Nanobody variants against a DUF1488 protein

The starting design is a 121-residue nanobody set against a DUF1488 domain-containing protein from Burkholderiaceae.

Target: MPLPSIYLTAPMASTDSEIWFSAFGFGWGYAAYALTPDTLREHLGAADTSHRQLLLAFELNRQRILRAVALCPLPLDGERVTLLPSDL

Starting design: QGQLVESGGGLVQPGGSLRLSCADAGDTFSISPFAWYRQAPGKERELVARITTRGSTKYADFVKGRFTISRDNAKSTLYLQMNSLKPEDTAMYYCARIQDEPDGYGIYVRWGQGTRVTVSA

Predicted starting complex, target first:
């Protein structure tokens, strides 16, 4: 029974201060995600909403974020999905 | 390591209830997120409900209000309470555990073998 591994890409900060990233895995698929500055600050420990603090909070929580996206349905049309605090 | 064993499936009339259990023999239950998936004959496996390690839940649109996912860390057991069952709920139900790769940044999903639910008029 194959157990496909799932990974996250490196994050990037959008011009709206969202953190954009994707999840991918051979045999699993590909999906694009975003985390809002509010989620990163309020739930993932970002000190402020600067791009540096948002990216740091992402990296410190990488495995938690990865576990959360692994349980999400893959989007049908490839649109970026905003990950909500309830998903974490 | 950590075998997942589902139970509680069976034959039930429409409107009835079943409680599914998923026993996890591993030692990582309390730190793992879990989900229930189902697969009807000829259809793709689909998410039913999931629960995070902190207890936050989410349900597929088709099951909200009728099913409840829960976990008991002391018993290392995941549950799905299924009420108001409909014939379209007929499927094989699987529990799934998220597991970290030992050396990497990745994760994978470990599946149980499933328990059958049949809702027949």
């Amino acid at each position: 029974m194959p157990l496909p591994s799932i990974y996250l890409t490196a994050p990037m900060a959008s011009t709206d201060s969202e953190i954009w990233f994707s999840a991918f895995g051979f045999g699993w698929g590909y999906a694009a995600y975003a985390l809002t500055p509010d989620t990163l600050r309020e739930h993932l420990g970002a000190a402020d909403t600067s791009h540096r603090q948002l990216l740091l909070a992402f990296e410190l929580n990488r495995q938690r974020i990865l576990r959360a996206v692994a349980l999400c349905p893959l989007p049908l049309d490839g649109e970026r999905v905003t990950l909500l605090p309830s998903d974490l | 390591q950590g075998q997942l064993v589902e139970s509680g499936g069976g034959l039930v009339q429409p409107g009835g209830s079943l409680r599914l259990s998923c026993a996890d023999a591993g030692d990582t239950f309390s730190i793992s997120p879990f989900a229930w998936y189902r697969q009807a004959p000829g259809k793709e496996r689909e998410l039913v409900a999931r629960i995070t390690t902190r207890g936050s839940t989410k349900y597929a649109d088709f099951v909200k209000g009728r099913f409840t996912i829960s976990r008991d860390n002391a018993k290392s057991t995941l549950y799905l309470q299924m009420n108001s069952l409909k014939p379209e709920d007929t499927a094989m139900y699987y529990c799934a555990r998220i597991q970290d790769e030992p050396d990497g940044y990745g994760i994978y999903v470990r599946w149980g073998q499933g328990t059958r639910v049949t809702v027949s008029a």

Numbering runs sequentially along each chain, not by an antibody scheme. The binder's CDR3 loop spans the target's N-terminal stretch and the helix bearing Arg67, with binder Ile107 pairing backbones with target Ile6. CDR2 meets the target's C-terminal end, around Asp87. All structures and binding changes here are computational predictions, not experimental observations. Every change is made in the binder.

1. Q: Arg50 rests on target Leu71, hydrogen-bonds to the target's Ser86 backbone and forms a salt bridge with its Asp87. What does Arg50 to Phe do? A: It is predicted to be harmful and is dropped. No reliable pose emerges, perhaps because phenylalanine has no polar group to offer.

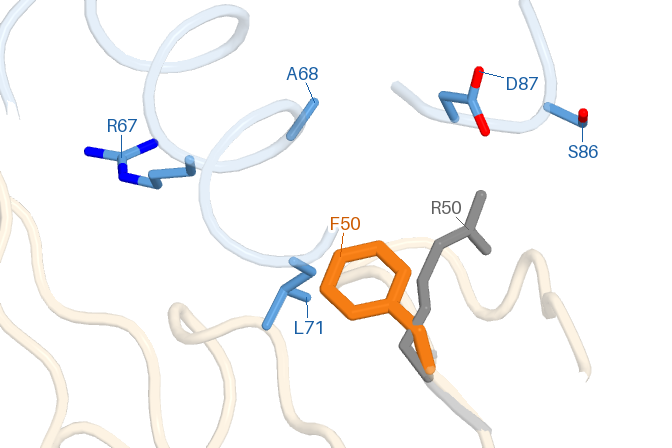
Arg50 to Phe, overlaid on the earlier pose, with the old side chain gray, the new orange, and target residues including Leu71 and Asp87 blue. Each close-up shows one of several predicted models, with close polar atoms joined by dashes; the description keeps to bonds found in a majority of the models.

2. Q: In CDR3, Ile98 lies against target Arg67 and Leu71. How does Ile98 to Val fare? A: The variant is predicted to bind better and becomes the working design. Valine keeps those partners and adds target Ala70, while binder Ala35 reaches target Leu71. Although binder Asp100 loses its hydrogen bond to target Gln63, the smaller side chain may let the helix sit closer.

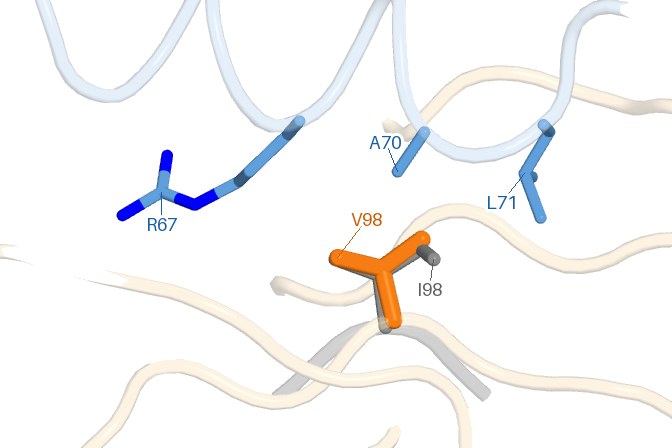
Ile98 to Val beside target Arg67, Ala70 and Leu71.

3. Q: Val109 in CDR3 grazes target Leu3, Ala70 and Leu71. What follows from Val109 to Leu? A: Predicted binding is far worse, so valine stays. The variant cannot be placed with confidence; the longer side chain may crowd the interface.

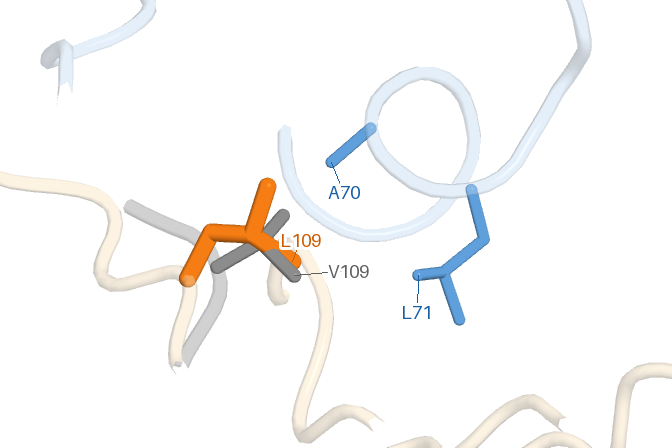
Val109 to Leu, overlaid on the earlier pose near target Ala70 and Leu71.

4. Q: Arg54 in CDR2 sits near target Arg64, and Glu101 in CDR3 hydrogen-bonds to target Ser5. What about Arg54 to Gly with Glu101 to His? A: The pair is predicted to be helpful and is carried forward. Histidine keeps the bond, and binder Asp103 and Tyr105 engage target Tyr7. Glycine removes a positive charge facing another, which plausibly relieves repulsion, but neither change is tested alone.

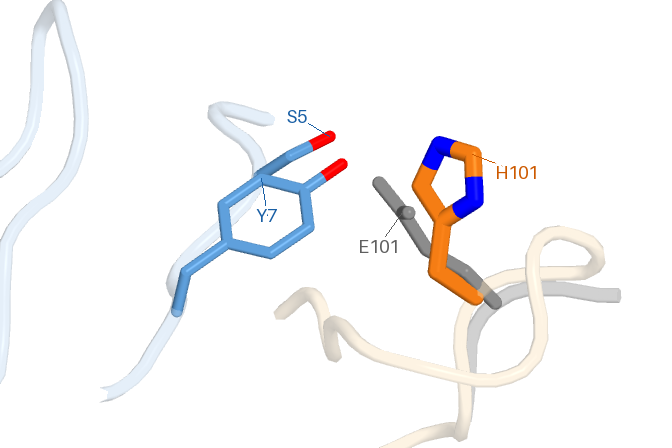
Glu101 to His beside target Ser5 and Tyr7.

5. Q: Ala35 in CDR1 contacts target Leu71. What is the effect of Ala35 to Met? A: It is predicted to be harmless, with no real gain, and alanine stays. Methionine holds the same contact. Binder Pro33, Arg50 and Thr52 move onto that leucine as binder Val98 and Val109 leave it, apparently an even trade.

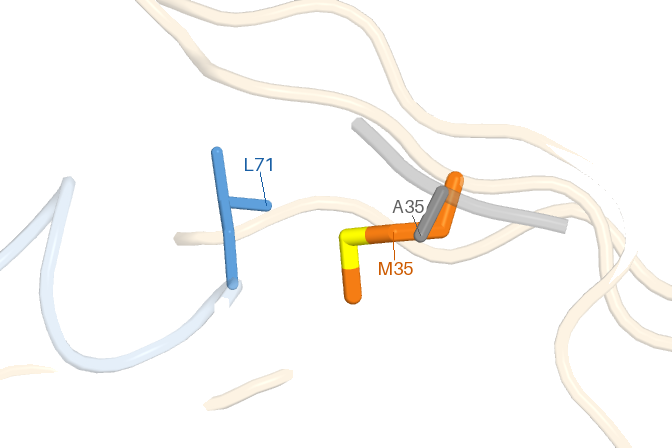
Ala35 to Met beside target Leu71.

6. Q: Val98 touches target Arg67, Ala70 and Leu71. How does Val98 to Ile do in the present working design? A: It is predicted to bind worse, so valine remains. Isoleucine misses target Ala70, and binder Thr52 and Ser56 lose packing at the target's C-terminal end. One extra carbon seems enough to shift how the binder sits.

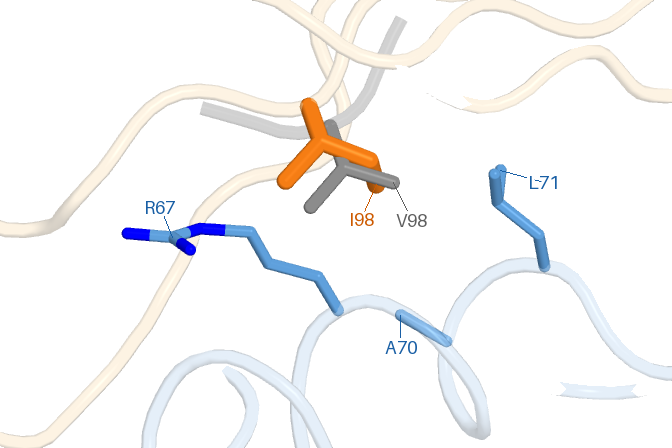
Val98 to Ile with target Arg67, Ala70 and Leu71.

7. Q: Arg50 pairs with target Asp87, and the backbone of Gly106 in CDR3 hydrogen-bonds to target Gln63. What comes of Arg50 to Lys with Gly106 to Thr? A: Together they are predicted to be very harmful, and neither is kept. There is no dependable pose to inspect. Lysine's shorter reach or the loss of glycine's flexibility could be responsible.

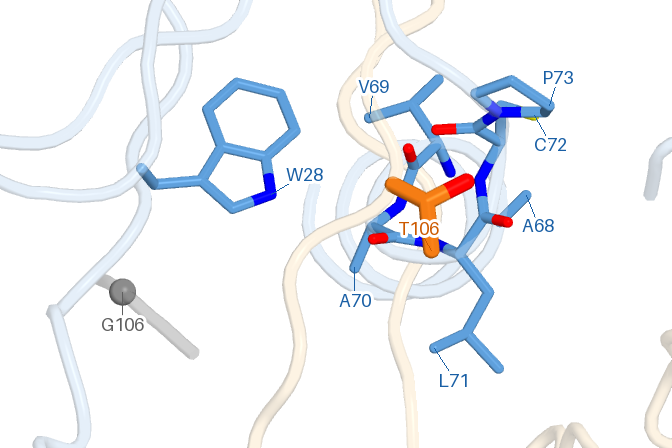
Gly106 to Thr, overlaid on the earlier pose, with target Trp28 and Ala68 through Pro73.

8. Q: Arg50 still makes its salt bridge with target Asp87. What does Arg50 to Tyr do? A: Predicted binding is about the same, and arginine stays. Tyrosine gives up the bridge but lies against target Leu71 and Cys72 and hydrogen-bonds to the target's Ala68 backbone. Its hydroxyl may supply what phenylalanine lacks, though that variant comes from an earlier working design.

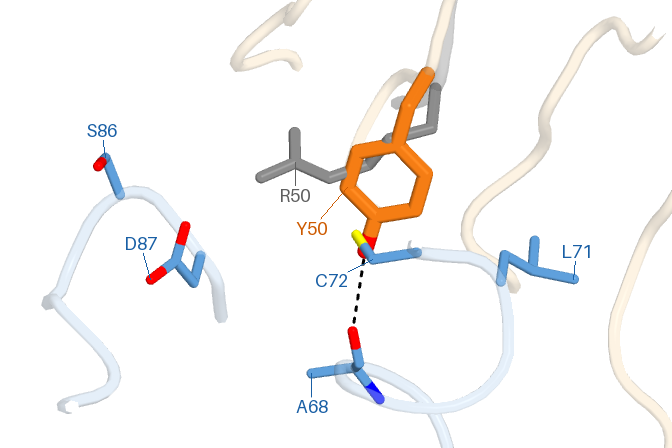
Arg50 to Tyr among target Ala68, Leu71, Cys72 and Asp87.

9. Q: Tyr108 in CDR3 leans on target Leu3. How does Tyr108 to Thr fare? A: The change is predicted to be helpful and joins the working design. Threonine keeps the contact, while binder Pro33 meets target Leu71 and binder Tyr37 hydrogen-bonds to that leucine's backbone. Binder Asp103 and Gly106 lose hydrogen bonds, so the benefit may lie in better overall seating without the bulky ring.

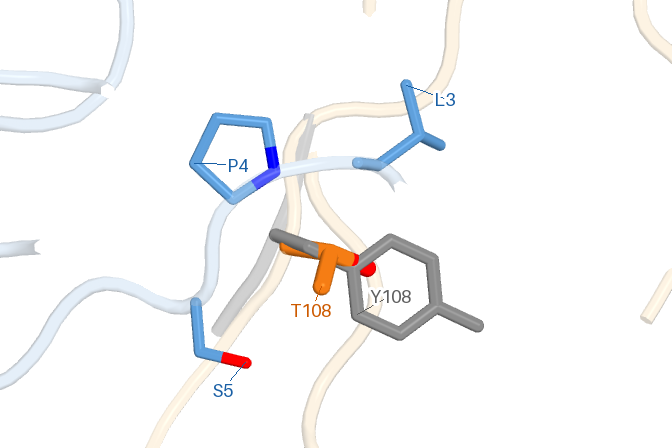
Tyr108 to Thr beside target Leu3, Pro4 and Ser5.

10. Q: Ala35 touches target Leu71, and binder Thr108 touches target Leu3. What about Ala35 to Ile with Thr108 to Phe? A: This variant is predicted to bind far worse and is set aside. Isoleucine keeps its contact, but phenylalanine only skims the target's N-terminus, and binder Tyr37 loses its hydrogen bond. Branching at 35, a ring at 108, or both may disturb the fit.

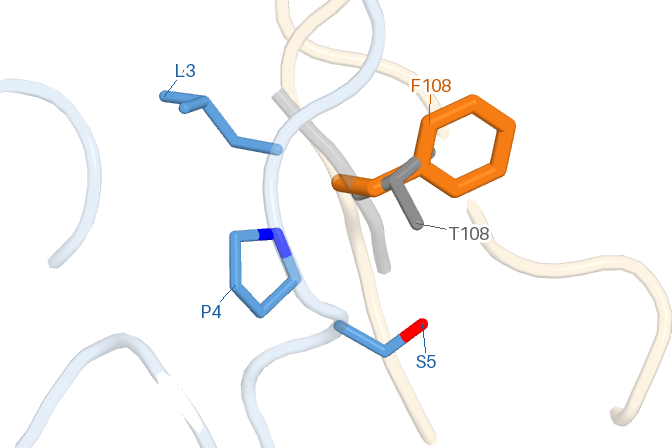
Thr108 to Phe with target Leu3, Pro4 and Ser5.

11. Q: Ile31 in CDR1 brushes target Arg67. What follows from Ile31 to Leu? A: The swap is predicted to be harmless but no improvement, and is not adopted. Leucine makes the same glancing contact, suggesting that this position contributes little.

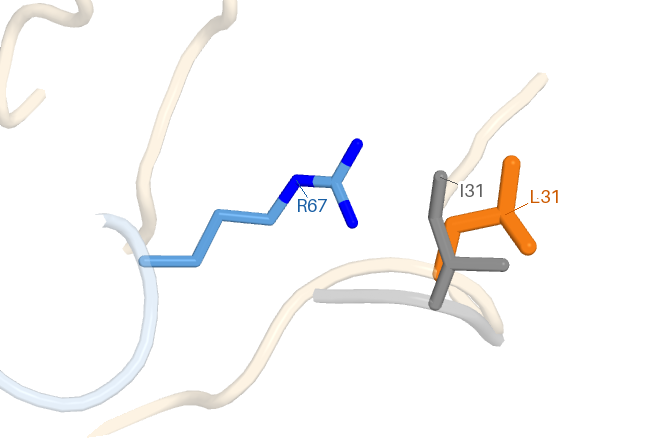
Ile31 to Leu near target Arg67.

12. Q: In CDR3, Arg97 grazes target Leu71, while binder Tyr105 lightly touches target Tyr7, Gln63 and Leu66. How does Arg97 to Val with Tyr105 to Trp do? A: It is predicted to bind worse, and both changes are dropped. Valine has no lasting target contact. Tryptophan settles against target Tyr7 and Arg62, but binder His101 lets go of target Ser5. That loss may outweigh the gain, and either change could cause it.

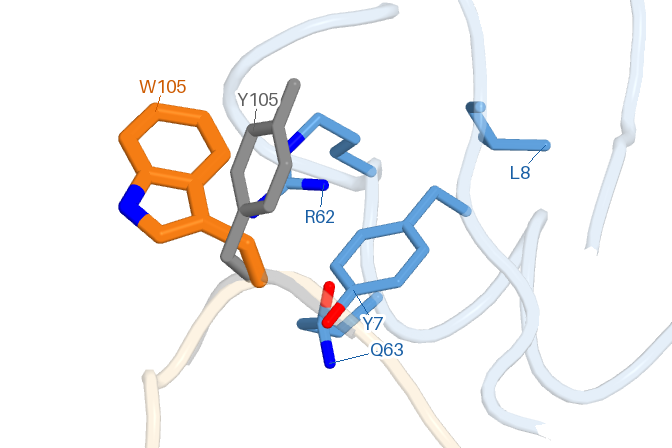
Tyr105 to Trp among target Tyr7, Leu8, Arg62 and Gln63.

13. Q: Pro33 in CDR1 sits against target Arg67 and Leu71. What is the effect of Pro33 to Tyr? A: It is predicted to be harmful, so proline stays. Tyrosine keeps the same partners, but binder Arg50 loses its salt bridge and binder Leu47 leaves target Pro73. The larger ring probably displaces the neighbouring surface.

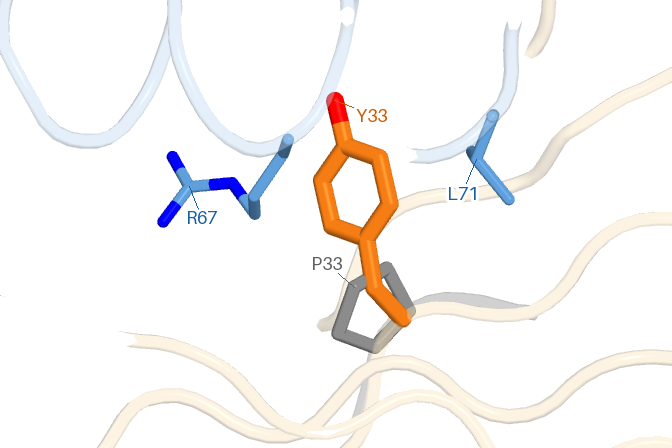
Pro33 to Tyr near target Arg67 and Leu71, with the old binder overlaid on the new pose.

14. Q: Ala35 contacts target Leu71, and binder Ile107 nestles among target Ile6, Leu66 and Ala70. What comes of Ala35 to Leu with Ile107 to Met? A: The pair is predicted to be very harmful and is discarded. Leucine keeps its contact. Methionine retains the backbone pairing and target Leu66, but trades packing on target Ile6 and Ala70 for Arg67, and binder Arg50 loses its salt bridge. A poorer hydrophobic fit is plausible, though the changes cannot be separated.

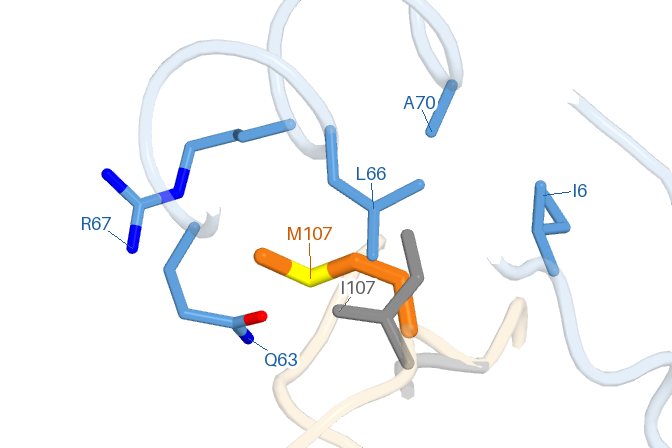
Ile107 to Met among target Ile6, Leu66, Arg67 and Ala70.

15. Q: Ala35 meets target Leu71, and Ser56 in CDR2 meets target Ser86. What about Ala35 to Lys with Ser56 to Gln? A: Far worse binding is predicted, and neither is kept. Those contacts persist and lysine bonds to the target's Ala70 backbone, but binder Tyr37 loses its hydrogen bond and binder Leu47 its packing. A charge against leucine may be costly, although glutamine could share the blame.

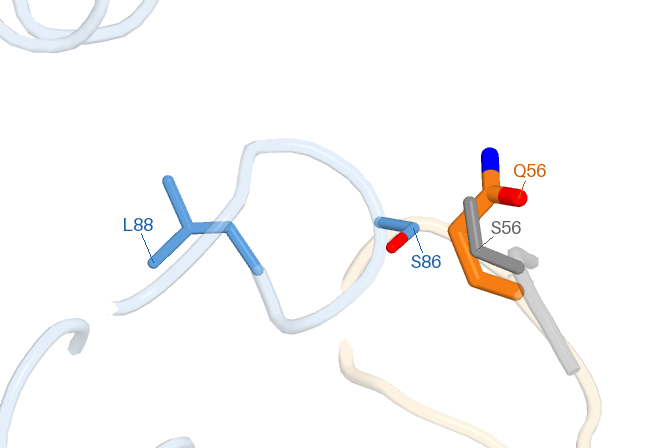
Ser56 to Gln beside target Ser86 and Leu88.

16. Q: Val109 now rests on target Ala70 and Leu71. How does Val109 to Phe fare? A: It is predicted to bind far worse, so valine remains. The ring also reaches target Ile6, but binder Pro33 and Tyr37 lose their hold on target Leu71. As with leucine here, extra bulk seems to unseat the binder.

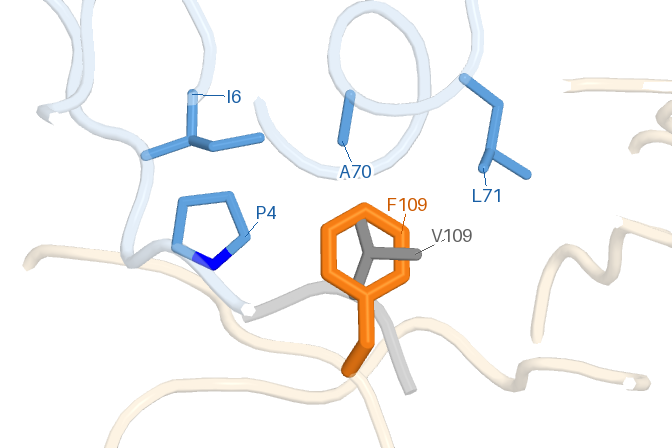
Val109 to Phe among target Pro4, Ile6, Ala70 and Leu71.

17. Q: Thr52 in CDR2 touches target Asp87 and Leu88, hydrogen-bonding to the latter's backbone. What does Thr52 to Ala do? A: Predicted binding is about unchanged, and threonine stays. Alanine still touches target Leu88, and binder Gly54 gains a backbone bond to that residue, which may compensate for the missing hydroxyl.

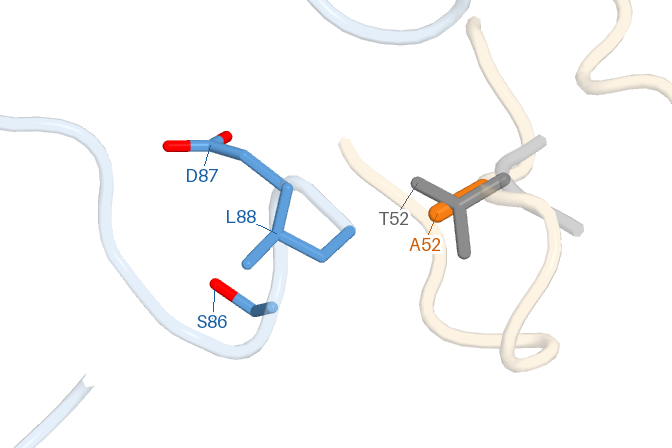
Thr52 to Ala beside target Ser86, Asp87 and Leu88.

The best design carries Arg54 to Gly, Ile98 to Val, Glu101 to His and Tyr108 to Thr. It is predicted to bind far better than the start, with a confidently modelled interface.

Final design: QGQLVESGGGLVQPGGSLRLSCADAGDTFSISPFAWYRQAPGKERELVARITTGGSTKYADFVKGRFTISRDNAKSTLYLQMNSLKPEDTAMYYCARVQDHPDGYGITVRWGQGTRVTVSA

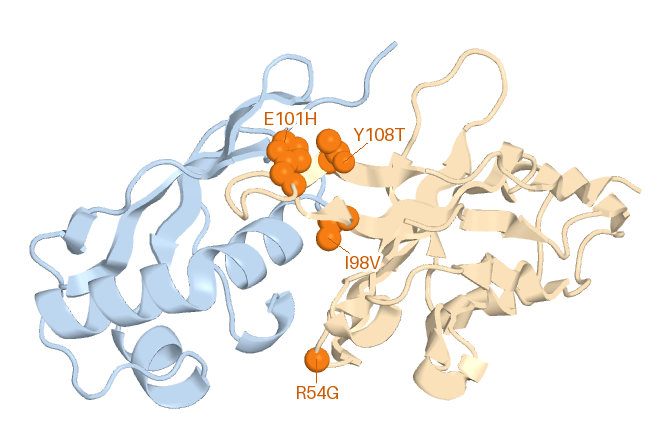
The final complex, with the target pale blue, the binder pale orange and the side chains that differ from the start as orange spheres.

The predictions favor compact side chains around the target's Arg67, Ala70 and Leu71, supplied by binder Pro33, Ala35, Val98 and Val109. Binder Ile107 links the target's strand and helix, while framework Tyr37 and Leu47 support the fit. At the target's N-terminus, they prefer threonine to tyrosine at binder position 108, with binder His101 providing a hydrogen bond. Target Asp87 is met by positive charge from binder Arg50 and Lys58, though tyrosine can serve at 50 through different contacts. Binder positions 31 and 52 tolerate the modest swaps tried.

The predictions argue against added bulk at binder positions 33, 98 and 109, phenylalanine at 50, and possibly a positive charge facing target Arg64. Binder position 35 accepts methionine, while isoleucine, leucine and lysine there are suspect only from paired changes. On this target, a larger side chain often keeps or adds contacts of its own while costing the binder others nearby.